# Fitting a minibinder to an Eremococcus HTH domain protein

This site on the HTH domain protein of Eremococcus coleocola poses a mixed chemical problem: greasy and aromatic side chains lie among charged groups and amides. A binder must cover the former without stranding the latter. Structures and outcomes here come from modelling and, though plausible, are untested by experiment.

Target sequence: MGMINRWYDILKLLVSHHQVSIKTFKKQLSLSNQTIQKTIIQLNRELQGIALIEEVEDKYQISIVDFDSFNKIMQGSLKKQTDFNSSS

Starting binder, a 75-residue helical design: PSAKEKLIEFLKEIAKKNKKLREKLERIIKKLEKSKSNEITDEDNKEISEVAKKVSPEEGYTLLLLIWDIKEENQ

The predicted pose of the binder on its target:
Amino acid sequence: MGMINRWYDILKLLVSHHQVSIKTFKKQLSLSNQTIQKTIIQLNRELQGIALIEEVEDKYQISIVDFDSFNKIMQGSLKKQTDFNSSS
Amino acid sequence: PSAKEKLIEFLKEIAKKNKKLREKLERIIKKLEKSKSNEITDEDNKEISEVAKKVSPEEGYTLLLLIWDIKEENQ
């Protein structure tokens, strides 16, 4: 479940910026290089046919193909975060 | 301004420039302005996502960011 929250943060950074460096991910999210790289691999697997995260010159960028599906994934990730906090 | 107010203003900017989407956008804007809630409905979310597919990539990404900001503000 921590991975799902991490997905939202990484994806939102990629959508809000043209390109995102590893240093930016580390600074904003307090994650190691290895964790960021592993998470991006997982995201590309889950987003197959929906979006693609590419590394270009040591920076990452995202191309969204299916906006509706991508939006559902993003809001689903945020919804699970909220449900987790409402444990009564 | 709230993320919902920013979304309304951005939709108005698109409607000024995009004749094909103007009528649809004006309907969405009116619904958003009429609603007293700081959230958007699932229907509004779906309609805005459809608009995001039909505008430039930068405009589409901005629409999605605003939707997500609204959700964060209302967590």
């Amino acid at each position: 479940m921590g991975m799902i929250n991490r997905w939202y943060d990484i994806l939102k950074l990629l959508v809000s910026h043209h390109q995102v460096s590893i240093k930016t991910f580390k600074k904003q999210l307090s994650l190691s290089n290895q964790t960021i790289q592993k998470t991006i691999i997982q995201l590309n697997r889950e987003l197959q046919g929906i979006a693609l995260i590419e590394e270009v010159e040591d920076k990452y960028q995202i191309s969204i193909v299916d906006f509706d599906s991508f939006n559902k994934i993003m809001q689903g990730s945020l919804k699970k975060q909220t449900d987790f906090n409402s444990s009564s | 301004p709230s993320a919902k107010e920013k979304l309304i203003e951005f939709l108005k900017e698109i409607a000024k420039k995009n004749k094909k989407l103007r009528e649809k956008l004006e309907r969405i804007i009116k619904k958003l302005e009429k609603s007293k809630s700081n959230e958007i409905t699932d229907e509004d979310n779906k309609e805005i996502s459809e608009v995001a597919k039909k505008v430039s990539p930068e405009e589409g990404y901005t629409l999605l960011l605003l939707i997500w900001d609204i959700k964060e503000e209302n967590q």

Each design is compared with the working design, the best so far. Changes are always to the binder.

## 1. D69→I

Binder D69, on helix 4, forms a salt bridge with target K12. What does D69→I do to binding?

Prediction: It greatly impairs binding, and the complex cannot be placed reliably. Isoleucine cannot pair with lysine's charge, a likely cause.

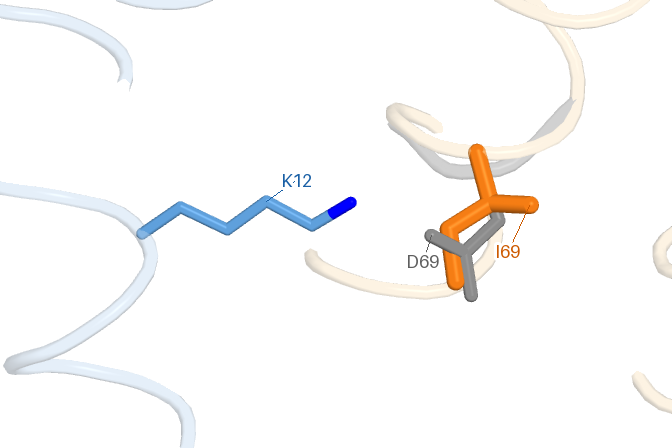
D69→I near target K12, overlaid on the earlier pose, with the old side chain gray, the new orange and target residues blue. These views use one predicted model apiece and draw its polar contacts as dashes; only those that persist from model to model count as bonds in the text.

## 2. S49→Y + P57→T + K71→R

Binder S49, on helix 3, grazes target F67, D68 and N71. On helix 4, P57 has no lasting contact and K71 rests against target Q75 and L78. Does S49→Y + P57→T + K71→R strengthen or weaken binding?

Prediction: It weakens binding sharply, leaving the arrangement uncertain. Tyrosine may crowd the interface, but no change is tested alone.

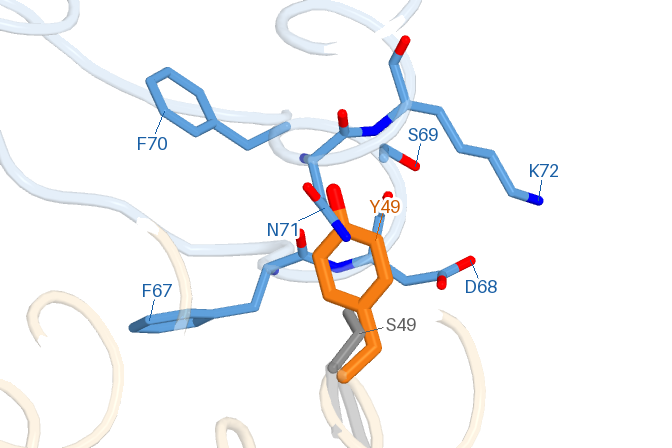
S49→Y beside target F67 through K72, overlaid on the earlier pose.

## 3. L65→R

Binder L65, on helix 4, lies against target K12, V15 and S16. Does L65→R bind less well than the working design?

Prediction: Yes, far less well, with no dependable pose. Arginine probably spoils a close hydrophobic fit while bringing positive charge near K12.

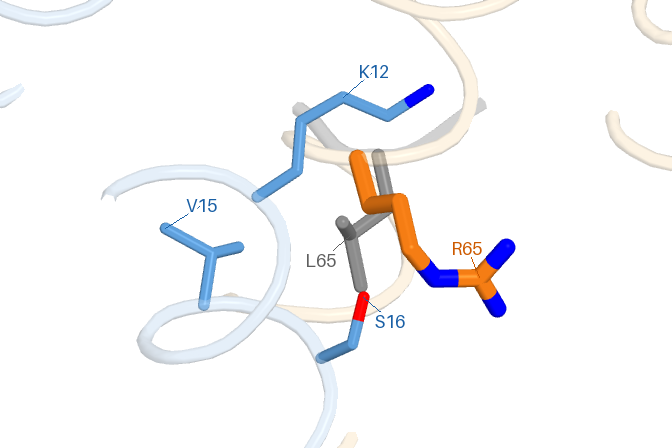
L65→R with target K12, V15 and S16.

## 4. K53→E

Binder K53, on helix 3, leans on target F67. Is there any binding benefit from K53→E?

Prediction: Yes, a large one, and this becomes the working design. Glutamate still leans on F67, so the contacts do not explain the gain. Reversing the charge may alter the wider electrostatics or steady the helix.

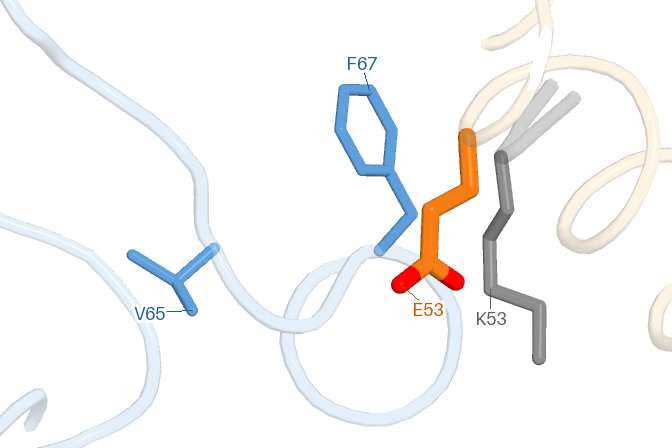
K53→E with target V65 and F67.

## 5. N45→T + L65→M + E72→Y

Binder N45, on helix 3, hydrogen-bonds to target N71 and Q75, and L65 covers target K12, V15 and S16. Binder E72, on helix 4, touches and hydrogen-bonds to target Y8 and pairs with K12. What does N45→T + L65→M + E72→Y do to affinity?

Prediction: It lowers affinity steeply, and no convincing complex emerges. Threonine has less reach and tyrosine lacks the charge, but this design cannot apportion blame.

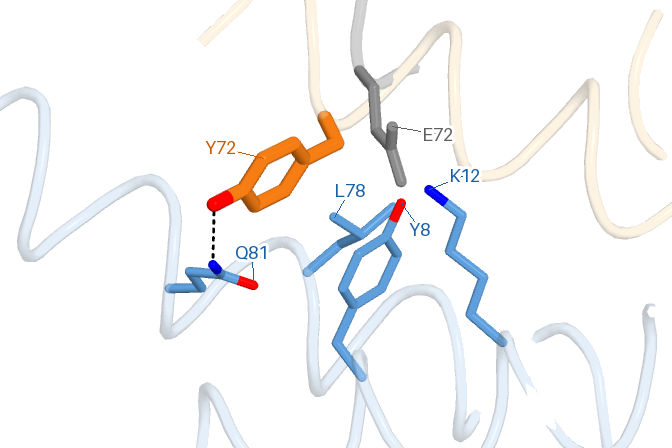
E72→Y with target Y8, K12, L78 and Q81.

## 6. L65→M

Binder L65 meets target K12, V15 and S16 with a branched side chain. How does L65→M alone affect binding?

Prediction: It impairs binding severely. Methionine touches the same residues, so no contact loss explains this. With arginine also disfavored, leucine's compact shape probably matters beyond its greasiness.

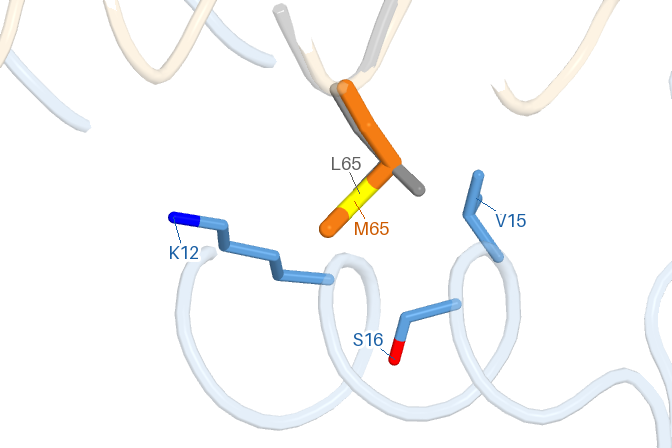
L65→M with target K12, V15 and S16.

## 7. S49→A

Binder S49 now touches target D68 and hydrogen-bonds to N71. Does S49→A strengthen or weaken binding?

Prediction: Neither; binding stays about the same, and serine is retained. Alanine rests against target N71. Binder K46 gains a salt bridge to target D68, while binder N45 loses its bond to target Q75. The hydroxyl appears dispensable, or these shifts offset its loss.

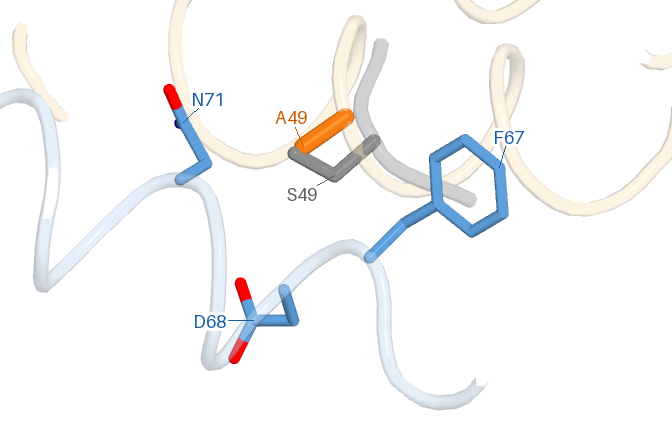
S49→A with target F67, D68 and N71.

## 8. I67→Y

Binder I67, on helix 4, only brushes target N71 and Q75. Does I67→Y bind less well than the working design?

Prediction: Yes, much less well. Tyrosine contacts target N71 and hydrogen-bonds to Q75, but binder N45 loses that partner. Binder L64 trades target N71 for V15 and F70, and binder L65 leaves target K12. The ring seems to win its contacts by displacing better ones.

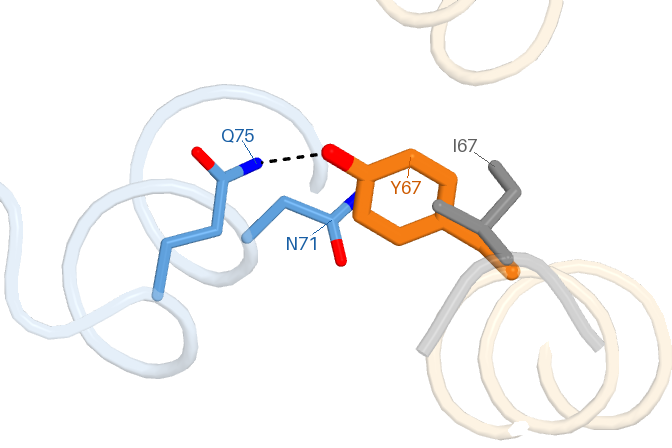
I67→Y with target N71 and Q75.

## 9. G60→D

Binder G60, on helix 4, sits at the edge of contact with target F67. Does G60→D offer any binding benefit?

Prediction: None. It is a major liability, and the binder's placement becomes doubtful. There may be little room for a side chain here, especially a charged one beside a hydrophobic ring.

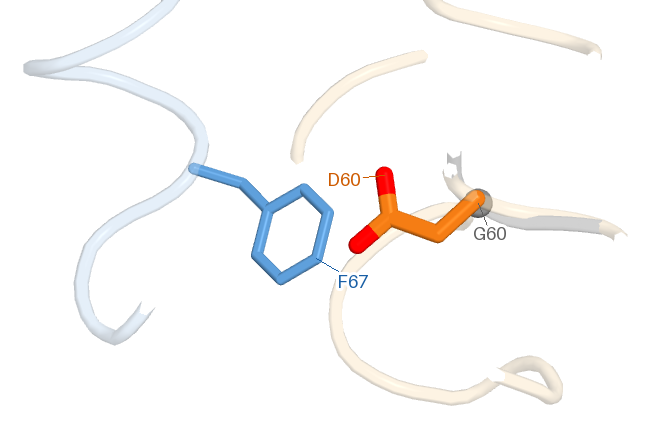
G60→D near target F67, overlaid on the earlier pose.

## 10. N45→T + S49→Q + Y61→V

Binder N45 hydrogen-bonds to target N71 and Q75, while S49 touches target D68 and bonds to N71. Binder Y61, on helix 4, nestles against target V15, I64 and F67 and hydrogen-bonds to the backbone of strand residues I62 and I64. What does N45→T + S49→Q + Y61→V do to affinity?

Prediction: Affinity drops heavily, without a trustworthy pose. Valine offers neither tyrosine's ring nor its hydroxyl, though the other changes could contribute.

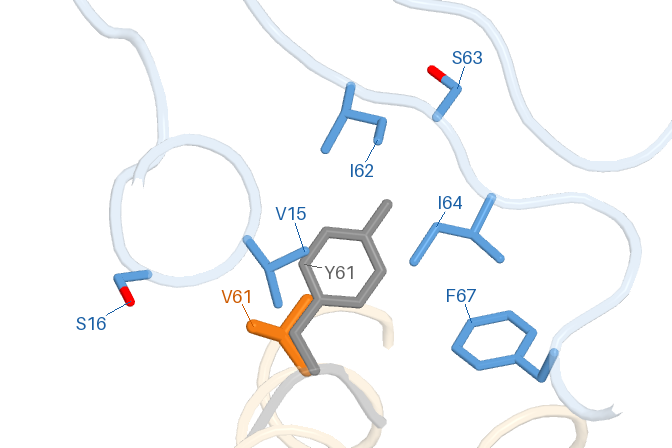
Y61→V with target V15, S16, I62, S63, I64 and F67, overlaid on the earlier pose.

## 11. A52→I + E53→F + Y61→V

Binder A52 and E53, on helix 3, both touch target F67, as does Y61, which also bonds to the target's strand. What happens to binding with A52→I + E53→F + Y61→V?

Prediction: It is greatly impaired, and the complex is again unresolved. Added bulk may crowd F67. Y61→V is common to this design and the previous one, making it a suspect without isolating it.

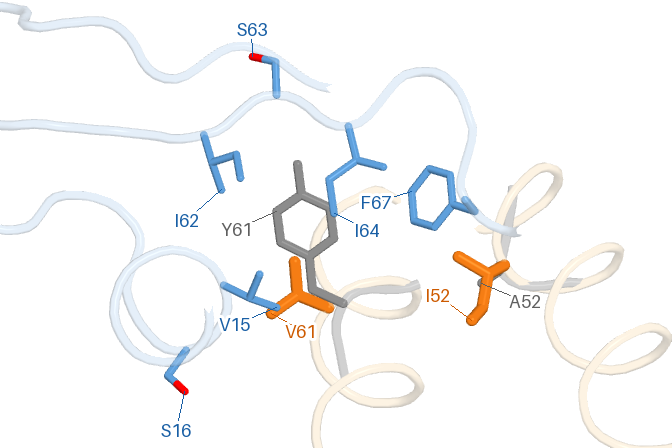
Y61→V and A52→I with target V15, S16, I62, S63, I64 and F67, overlaid on the earlier pose.

## 12. P57→K

Binder P57, on helix 4, makes no consistent contact with the target. Does P57→K strengthen or weaken binding?

Prediction: It strengthens binding, and the change is carried forward. Lysine lies against target H18, so its long side chain plausibly extends the interface.

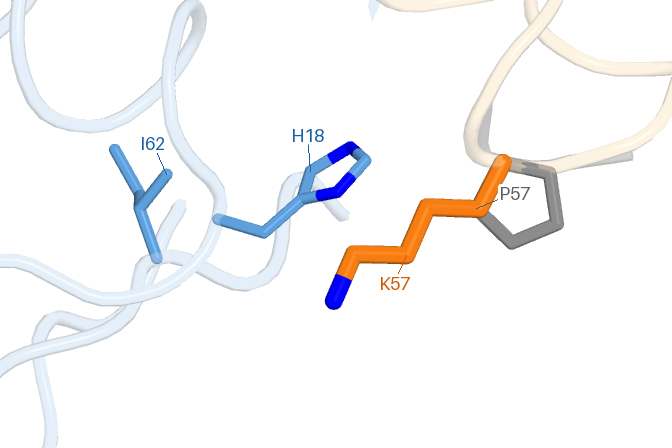
P57→K with target H18 and I62.

## 13. S49→A

With K57 in the binder, S49 touches target F67 and D68 and hydrogen-bonds to N71. Does S49→A now bind less well than the working design?

Prediction: No, about as well, and serine stays. Alanine again contacts target N71, while binder E53 gains a hydrogen bond to the backbone of target F67. A small side chain seems sufficient.

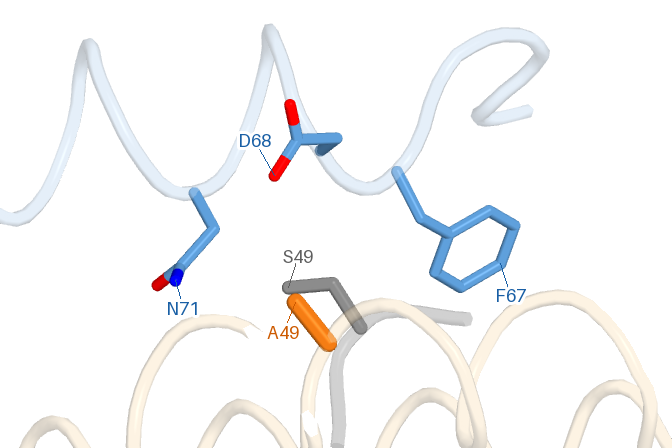
S49→A with target F67, D68 and N71.

## 14. L11→M + E26→L + K71→A

Binder L11, on helix 1, and E26, on helix 2, have no regular target partners; K71 rests on target L78. Is there a binding benefit from L11→M + E26→L + K71→A?

Prediction: Yes, and all three enter the working design. M11 and L26 stay clear of the target, and A71 only skims target Q75 and L78. Binder E53 bonds to the target's F67 backbone, binder W68 meets target Y8, and binder Q75 meets target L78. Trimming the lysine may let helix 4 settle, but the credit belongs to the set.

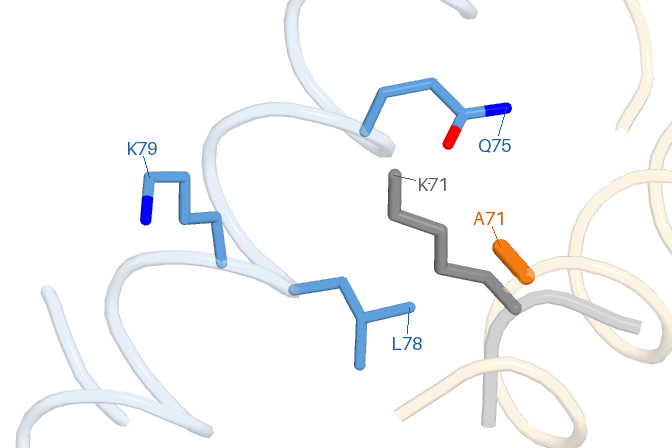
K71→A with target Q75, L78 and K79.

## 15. S49→K

Binder S49 still touches target F67 and D68 and bonds to N71. What does S49→K do to affinity?

Prediction: It lowers affinity greatly. Lysine forms a salt bridge with target D68 and touches N71, and binder W68 gains a backbone hydrogen bond to target Y8. However, binder N45 loses its bond to target N71, and binder E53 moves away from target D66 and loses its bond to F67. Since alanine is tolerated, lysine's bulk probably pushes helix 3 out of position.

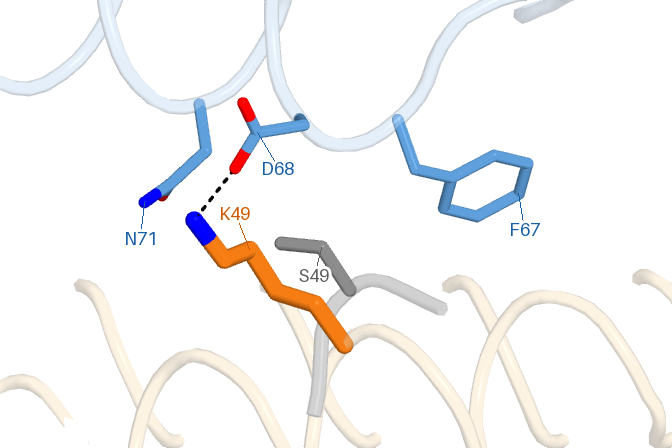
S49→K with target F67, D68 and N71.

## 16. A52→G + G60→R + D69→Q

Binder A52 touches target F67, G60 scarcely reaches it, and D69 pairs with target K12. How does A52→G + G60→R + D69→Q affect binding?

Prediction: It impairs binding strongly. Arginine lies against target F67, but G52 and Q69 keep no stable contacts. Binder E53 and Y61 lose their bonds to the backbone of target F67 and I64, respectively, and binder L65 leaves target K12. Crowding and the missing salt bridge fit earlier results, though the causes cannot be separated.

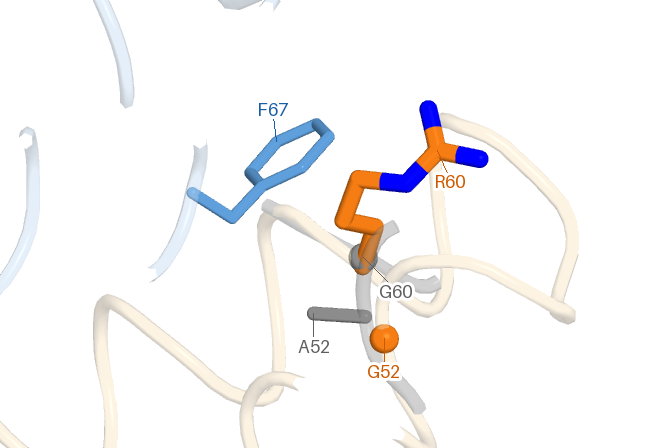
G60→R and A52→G with target F67.

## What the target asks of a binder

The best overall is design 14, carrying L11→M + E26→L + K53→E + P57→K + K71→A. It is predicted to bind far better than the start, with a confidently modelled interface.

Final sequence: PSAKEKLIEFMKEIAKKNKKLREKLLRIIKKLEKSKSNEITDEDNKEISEVAEKVSKEEGYTLLLLIWDIAEENQ

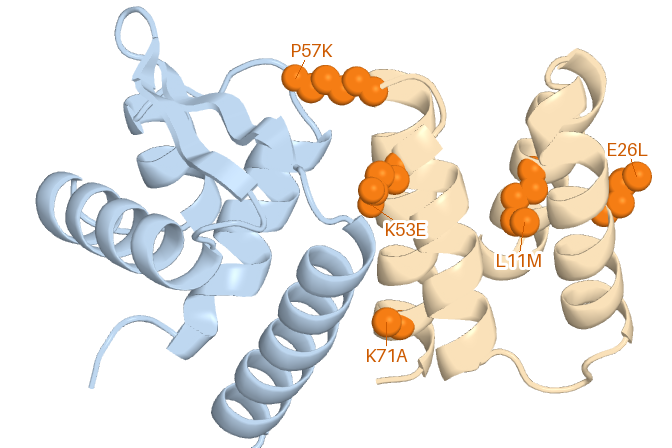
The final complex, with the target pale blue, the binder pale orange and side chains that differ from the start as orange spheres.

The predictions favor a hydrophobic center on binder helix 4. Y61 covers target V15, I64 and F67 and bonds to the strand backbone, L64 meets target F67 and N71, and L65 fits against target K12, V15 and S16. Binder W68, never varied, spans target Y8, V15, F70 and M74 and bonds to N71.

Around this center, they favor acids at binder 69 and 72 facing target K12, and an amide at 45 for target N71 and Q75, although 45 and 72 change only in combinations. Glutamate is preferred to lysine at binder 53, despite nearby target D66, and lysine to proline at 57.

They also favor keeping binder 49, 60 and probably 52 small. Avoid methionine or arginine at 65, isoleucine at 69, tyrosine at 67, and side chains that gain a contact by dislodging their neighbors.